The target is a glutaredoxin domain-containing protein from Prymnesiophyceae, with this sequence: MTWALLGLLVGSSHALHVSHVPHRFTPRSTRCGAPLLTASPTNLEETISQTVSKDQVVIWSKSWCPYSAQVKALFDDMSQPWTAIELDERDDGEQLQVALLAMTQQRTVPNVFIAGRHLITKDLCDLRDTPQPARSAKLDKWLLEGPPPPTAM
The first lead was a nanobody, numbered sequentially from its first residue: EVQLQASGGGFVQPGGSLRLSCAASGATSGDYDGGWFRQAPGKEREFVSAIFNLPGVTHYYADSVKGRFTISRDNSKNTVYLQMNSLRAEDTATYYCAWFSRDEGGIYPAYWGQGTQVTVSS

The predicted pose of the binder on its target:
């Protein structure tokens, strides 16, 4: 039973529930707006989704990675604010990176989200290599619309 | 396939020095970057230092070792070195070298060496 199917059912909003995932069979359970996973490691994909939605540029990073440093400098050069999550400085960093791999198919850092949508490494490198003023124009478009999905390339 | 051989560990008194070496075989010259991590008993593996073949900033150090450790490389030998000076008891750990692979503008530790033990004790 997929979460999407169960997640649209309303339990008492007034009581927690959205049926996700548990095995297959909670036929009477419905969920209504409740936080699915407020502290469970098994719901890190939701935590990632919420994190990347809060800021226009989110960089999943490691503090020792020079590519992550280059990306931070790239956005600084365009005067674009960014937020970095330093995976090597968190107790749940490895688990988050596994969730990021599952969500984005990218195992490496930096792992960048613009306007809540994953920016594949090829497009990030293409942005870096694009001269001004086209670089800022491309970024402005992504800030409004999100980068294109990988299959659109 | 890349294979890494770490060496240079040993026993040393506080304030002493050791030089670790990490030699790679099978590596493609210039396409890989090297680093050192360490793991003390009961602790998670932590970053120590890395050296990158990139323009600009090429060396990174954990704050705990900055000013005492120096990373360097000899590309003709595919070898990365860690010079450890002013050693302290808290530097006691198994030291692991890693060779990073670059993949579409990102980086990940692709190869790990066997550990070499560093023990700093009176």
């Amino acid at each position: 039973m997929t979460w999407a199917l169960l997640g649209l059912l309303v339990g008492s909003s007034h009581a927690l529930h959205v049926s996700h995932v548990p095995h297959r069979f909670t036929p009477r359970s419905t969920r209504c707006g409740a936080p699915l996973l407020t502290a469970s490691p098994t719901n890190l994909e939701e935590t990632i989704s919420q994190t990347v939605s809060k800021d226009q540029v989110v960089i999943w990073s490691k503090s020792w990675c020079p590519y992550s440093a280059q990306v931070k400098a790239l956005f600084d050069d365009m005067s674009q604010p960014w937020t970095a999550i330093e995976l090597d400085e968190r107790d749940d960093g490895e688990q988050l990176q596994v969730a990021l791999l599952a969500m984005t198919q990218q195992r490496t850092v930096p792992n960048v989200f613009i306007a809540g949508r994953h920016l594949i490494t090829k497009d990030l490198c293409d942005l870096r290599d694009t001269p001004q003023p086209a670089r800022s124009a491309k970024l402005d478009k992504w800030l409004l619309e999100g980068p294109p999905p990988p299959t659109a390339m | 396939e890349v294979q890494l051989q770490a060496s240079g560990g040993g026993f040393v008194q506080p304030g002493g020095s050791l030089r670790l070496s990490c030699a790679a075989s099978g590596a493609t010259s210039g396409d890989y970057d090297g680093g050192w991590f360490r793991q003390a008993p009961g602790k998670e593996r932590e970053f120590v230092s890395a050296i990158f073949n990139l323009p600009g900033v090429t060396h990174y150090y954990a704050d705990s070792v900055k000013g005492r450790f120096t990373i360097s490389r000899d590309n003709s030998k595919n070898t990365v070195y860690l010079q450890m000076n002013s050693l302290r008891a808290e530097d006691t750990a198994t030291y692991y070298c890693a060779w990073f692979s670059r993949d579409e503008g990102g980086i990940y530790p692709a190869y790990w060496g066997q550990g070499t033990q560093v023990t700093v004790s009176s």
Nothing here was measured in a laboratory: the structures are predicted, and each effect was called from how favorably a structure prediction model rated the interface.

Variant 1: positions 100, 103 and 107

This variant carried three substitutions in CDR3: F to W at position 100, D to A at position 103 and I to V at position 107. By the model's reckoning, it was a weaker binder than the starting design, which stayed the current lead. In that lead, F100 packed against the target's W64, D103 came only marginally near T108, and I107 lay against C65 and Y67 while its backbone hydrogen-bonded with that of V109. The model could not place the variant reliably, so its new contacts are unknown. V is smaller than I and may have filled the space near C65 and Y67 less well, but the three changes came together and none can be singled out.

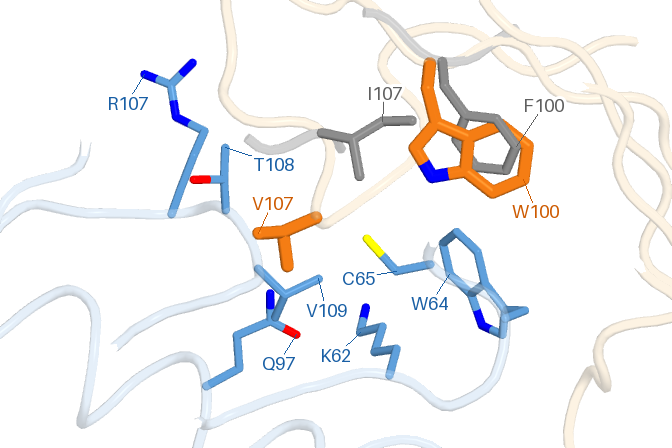
F to W at position 100 and I to V at position 107, laid onto the earlier design's pose, with the old side chains in gray, the new ones in orange and the target's K62, W64, C65, Q97, R107, T108 and V109 in blue. Only one of the repeated predictions is pictured each time, with dashes for its possible hydrogen bonds; the text goes by what most predictions agree on, which may be fewer bonds.

Variant 2: positions 54, 104 and 106

Here L became W at position 54 in CDR2, while in CDR3 E became S at position 104 and G became N at position 106. With all three made, binding to the target was predicted to be poorer, and the starting design remained the current lead. L54 had packed on the target's P66 and Y67. E104 only grazed C125, and G106 sat at the edge of contact with Y67, T108, V109 and T121. No dependable pose emerged for the variant. One possible reason is bulk, since W is much larger than L and N larger than G, but the combination leaves the cause open.

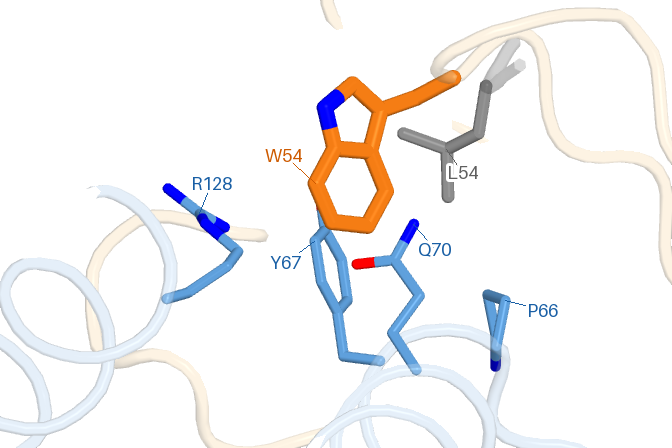
L to W at position 54, laid onto the earlier design's pose, near the target's P66, Y67, Q70 and R128.

Variant 3: position 106

The single substitution was G to A at position 106, in CDR3. The variant was predicted to lose affinity for the target, so the current lead did not change. G106 has no side chain, and in the lead it made only light contact with the target's Y67, T108, V109 and T121. A adds just one methyl group, yet the model no longer settled on a trustworthy pose. The likely inference is that the loop ran too close to the target here to accept even a small side chain.

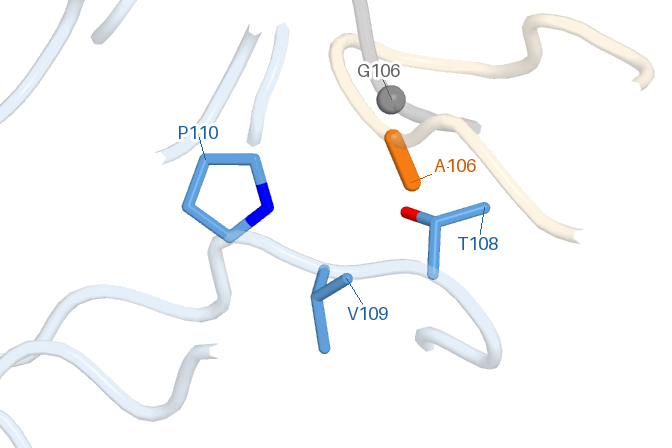
G to A at position 106, laid onto the earlier design's pose, beside the target's T108, V109 and P110.

Variant 4: position 106 again

This time G became R at position 106, again on the starting design. The substitution was worth a look because it was predicted to impair binding to the target; the current lead was kept. R is long and positively charged, and it would have entered the same narrow region beside the target's Y67, T108, V109 and T121. Once more the binding pose was uncertain, so no new contact can be claimed. Size is the simplest explanation, and it agrees with the result for A, although the nearby positive charge of the target's R107 may also have counted against R.

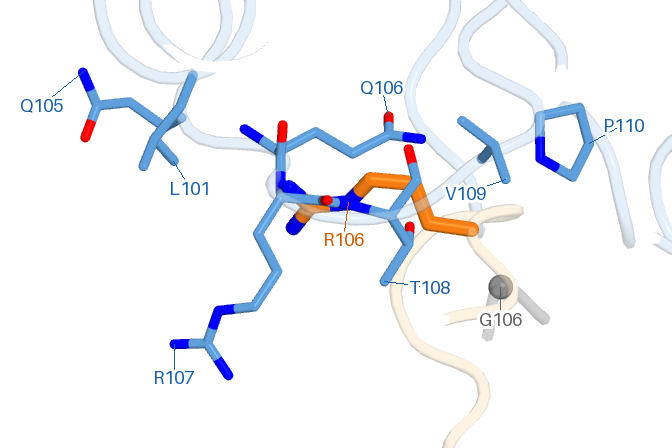
G to R at position 106, laid onto the earlier design's pose, with the target's L101, Q105, Q106, R107, T108, V109 and P110.

Variant 5: position 102

R was replaced by W at position 102 in CDR3. The variant was thought to leave this binder less able to bind the target, and the starting design stayed in front. R102 had both packed on the target's Y67 and hydrogen-bonded to it. W offers a broad aromatic surface that might seem suited to Y67, but the model found no convincing placement for it. A plausible reading is that a bulky, rigid ring system fitted this spot less well than a long, flexible side chain.

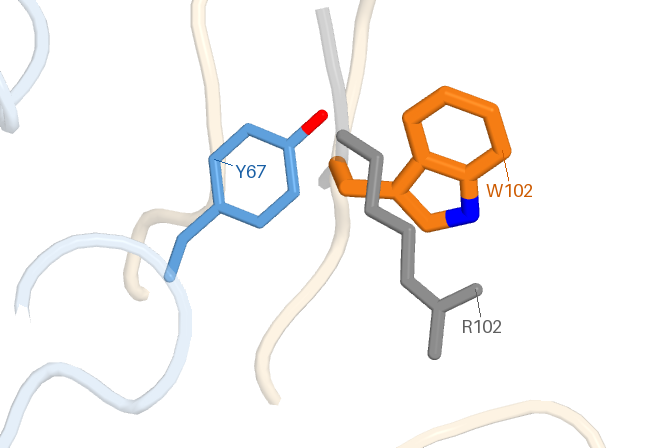
R to W at position 102, facing the target's Y67.

Variant 6: positions 52, 54 and 100

Three substitutions were combined: F to V at position 52 and L to M at position 54, both in CDR2, and F to W at position 100 in CDR3. By the model's reckoning, this was a weaker binder than the current lead, which was retained. F52 had packed on the target's P66, L54 on P66 and Y67, and F100 on W64. The variant's pose was too uncertain to show what replaced those contacts. V lacks the aromatic ring of F, so lost packing at P66 may have contributed, but the share of each change cannot be separated.

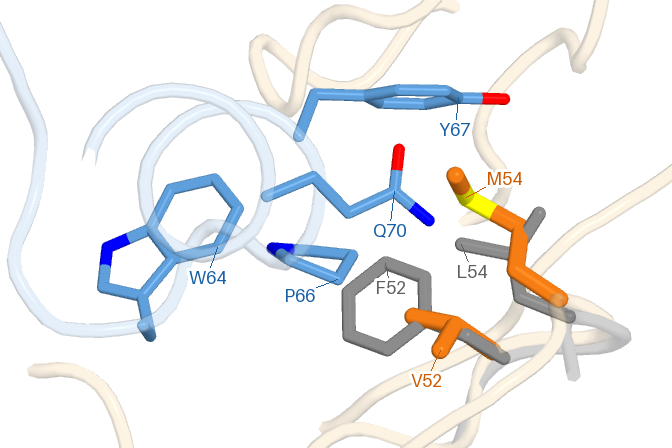
F to V at position 52 and L to M at position 54, laid onto the earlier design's pose, near the target's W64, P66, Y67 and Q70.

Variant 7: position 54

L was changed to P at position 54, alone. With this substitution, binding to the target was predicted to be poorer, and the current lead stood. L54 belongs to CDR2 and supplied a greasy side chain against the target's P66 and Y67. P is also nonpolar, but it is more compact and rigid, and the model gave no secure pose for it. It probably could not fill the space that L had occupied between the loop and those two residues.

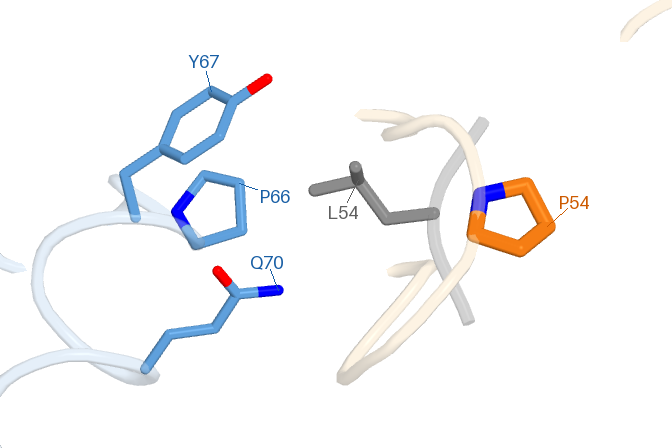
L to P at position 54, laid onto the earlier design's pose, with the target's P66, Y67 and Q70.

Variant 8: position 100

F became I at position 100, in CDR3, with nothing else altered. The variant was predicted to lose affinity for the target, so the starting design was still the current lead. F100 had packed on the target's W64, one aromatic residue against another. I keeps the hydrophobic character but not the ring, and its pose could not be assigned with confidence. The loss of aromatic surface against W64 is the likeliest cause.

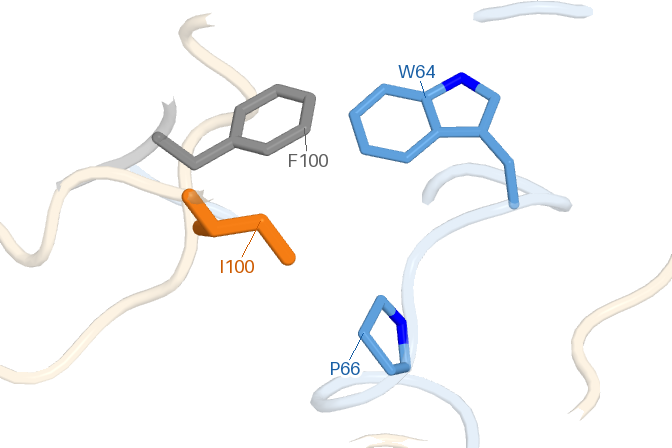
F to I at position 100, near the target's W64 and P66.

Variant 9: positions 34, 102 and 108

This variant combined G to M at position 34 in CDR1 with R to K at position 102 and Y to E at position 108, both in CDR3. The combination was worth a look, because it was predicted to improve binding to the target, and it became the current lead. Position 34 had no steady target contact before or after. K102 merely skimmed the target's Y67, where R102 had packed and hydrogen-bonded. E108 kept the packing of Y108 on R107 and T108, and added a salt bridge with K62 and a hydrogen bond to Q97. The pose shifted: D103 gained packing and a hydrogen bond at T108, while Y60 lost its packing on W64. The negative charge of E beside K62 probably helped, though the gain belongs to the set.

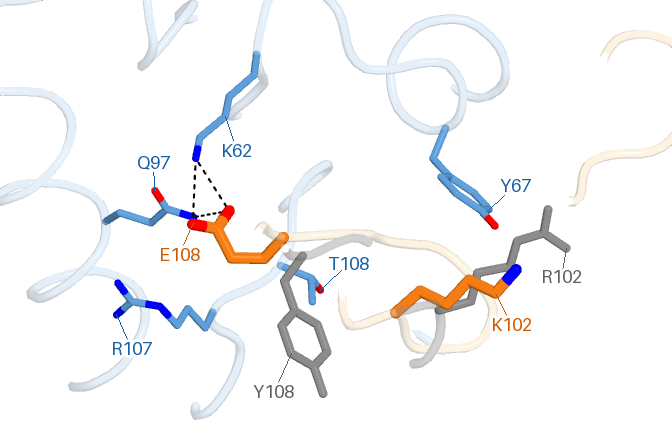
R to K at position 102 and Y to E at position 108, with the target's K62, Y67, Q97, R107 and T108.

Variant 10: positions 54 and 105

On the new lead, L became I at position 54 in CDR2 and G became L at position 105 in CDR3. This was thought to leave the binder far better able to bind the target, and the variant took over as the current lead. I54 preserved the packing on the target's P66 and Y67. G105 had made only slight contacts, whereas L105 packed on L124, C125 and R128. The pose moved again: K102 now packed on Y67, and D103 gave up its contacts with T108. The new hydrophobic contact from L105 is the most visible gain and may explain much of the improvement, but position 54 changed at the same time.

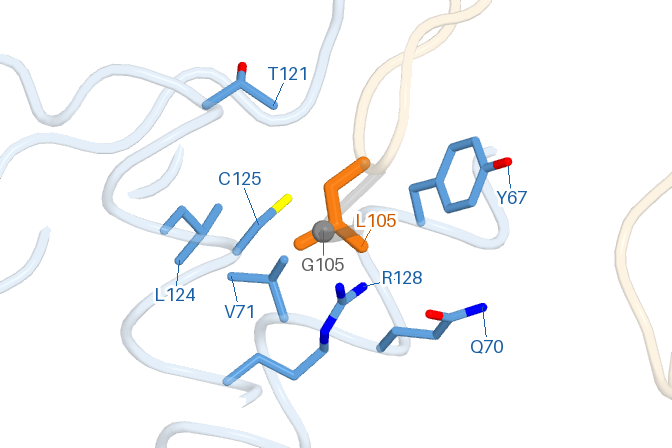
G to L at position 105, near the target's Y67, Q70, V71, T121, L124, C125 and R128.

Variant 11: positions 106, 108 and 109

Three neighboring CDR3 residues changed: G to F at position 106, E to F at position 108 and P to D at position 109. By the model's reckoning, the variant was a far weaker binder than the current lead, which was kept. Beforehand, G106 lightly touched the target's Y67, T108, V109 and P110, E108 held its salt bridge with K62 and hydrogen bond to Q97, and P109 packed on W64. No reliable pose was found afterward. F cannot form a salt bridge with K62, and D is a charged replacement for a residue packed on an aromatic one; either could have hurt, as could the bulk at position 106.

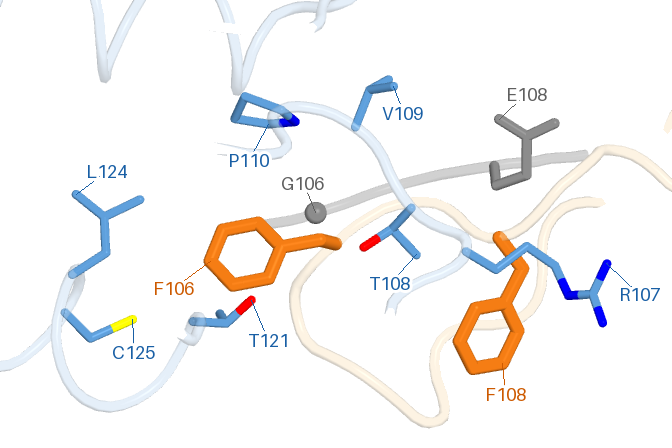
G to F at position 106 and E to F at position 108, laid onto the earlier design's pose, with the target's R107, T108, V109, P110, T121, L124 and C125.

Variant 12: position 52

F was replaced by Y at position 52 in CDR2. With this one substitution, binding to the target was predicted to be comparable, so the current lead was left in place. F52 had packed on the target's W64 and P66. Y52 still packed on P66, and its side chain hydrogen-bonded to the backbone of W64, but the packing on W64 was no longer seen. The pose also shifted. The new polar contact and the lost packing probably offset each other.

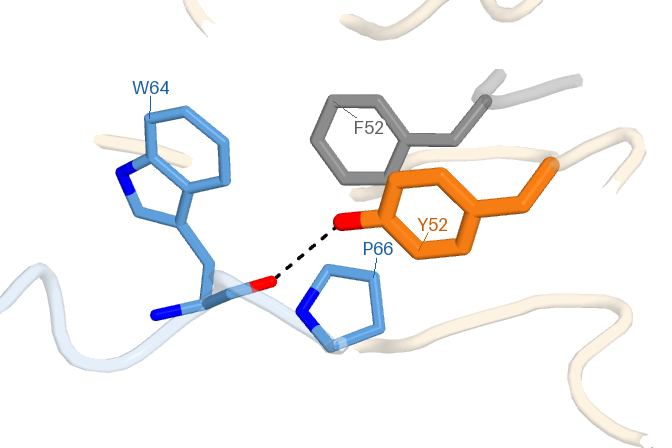
F to Y at position 52, beside the target's W64 and P66.

Variant 13: position 110

A became G at position 110, near the end of CDR3. The variant was predicted to keep the affinity of the current lead, and that lead was carried forward. Neither A110 nor G110 had a steady contact with the target, though the pose shifted somewhat. With only a methyl group removed from a residue outside the contact surface, little change in binding would be expected.

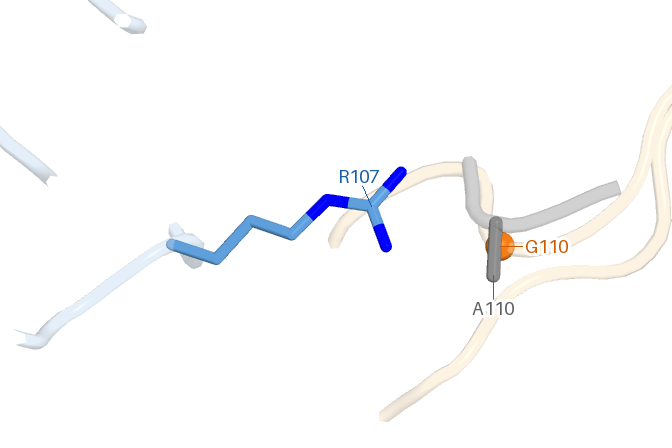
A to G at position 110, with the target's R107.

Variant 14: positions 101 and 108

Two CDR3 substitutions were made together: S to R at position 101 and E to S at position 108. The pair was worth a look because it was predicted to impair binding to the target severely, and the current lead was retained. Position 101 had no steady target contact with either residue. S108 still packed on the target's R107 and T108, but the salt bridge with K62 and the hydrogen bond to Q97 were gone. D103 regained a hydrogen bond to T108, evidently without making up the loss. The missing negative charge opposite K62 is the likely main cause, though R101 cannot be excluded.

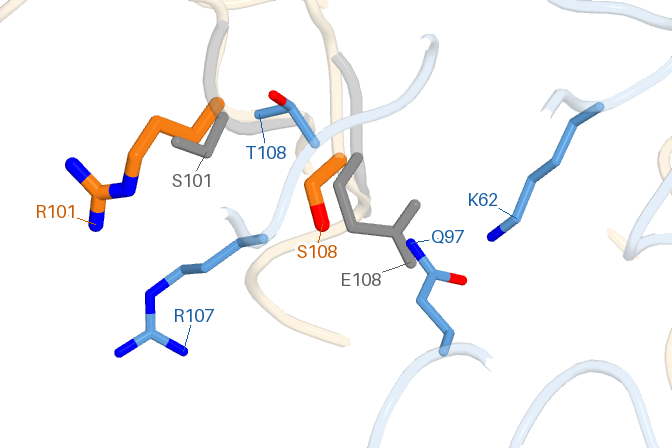
S to R at position 101 and E to S at position 108, with the target's K62, Q97, R107 and T108.

Variant 15: position 104

The only substitution was E to W at position 104, in CDR3. It was thought to leave this binder better able to bind the target, and the variant became the current lead. E104 had packed on the target's C125 and formed a salt bridge with R128, but its negative charge also lay close to that of D129. W104 gave up the salt bridge and packed on T121, K122 and C125. After a shift in pose, D103 hydrogen-bonded to T121 through both its backbone and its side chain. The broader packing of W, together with relief from the like charge at D129, probably outweighed the lost salt bridge.

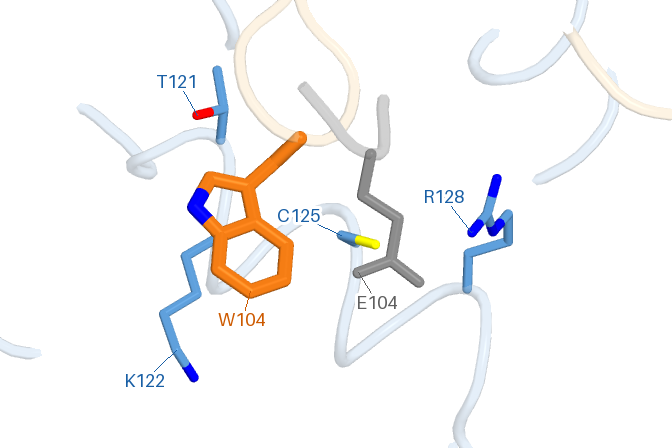
E to W at position 104, with the target's T121, K122, C125 and R128.

This last variant was the best design overall, predicted to bind far better than the starting nanobody: EVQLQASGGGFVQPGGSLRLSCAASGATSGDYDMGWFRQAPGKEREFVSAIFNIPGVTHYYADSVKGRFTISRDNSKNTVYLQMNSLRAEDTATYYCAWFSKDWLGIEPAYWGQGTQVTVSS

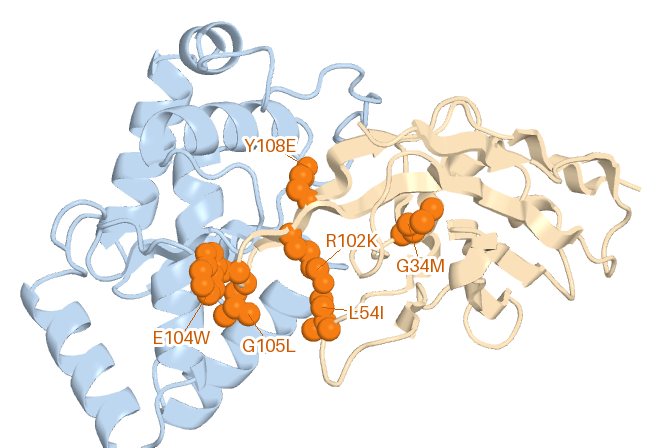
The whole final complex, with the target in pale blue, the binder in pale orange and the side chains that differ from the start shown as orange spheres.

What this target wants from a binder

The predictions favor a hydrophobic core around the target's W64, P66 and Y67. Position 100 should stay F: I alone was predicted to be worse, and W appeared only in weaker combinations. Position 52 accepted F or Y equally well, while V was seen only in a losing set. At position 54, L and I both packed well; P alone was unfavorable, as were the sets containing W or M.

Along the target's 121 to 128 stretch, the predictions favor bulk at two neighboring positions, W at 104 and L at 105, although L105 arrived together with I54. Position 106 is the opposite. It should remain G, since both A and R were unfavorable alone and the sets with N or F fared no better.

Position 108 calls for a negative charge to meet K62, with E also reaching Q97. Both sets that removed E108 were predicted to be far worse, though each held other changes. At position 102, K served in the improved designs, while W alone was unfavorable. Position 109 is best left as P, with the caution that D was tried only in company. Position 110, away from the contact surface, offers little to gain from A to G.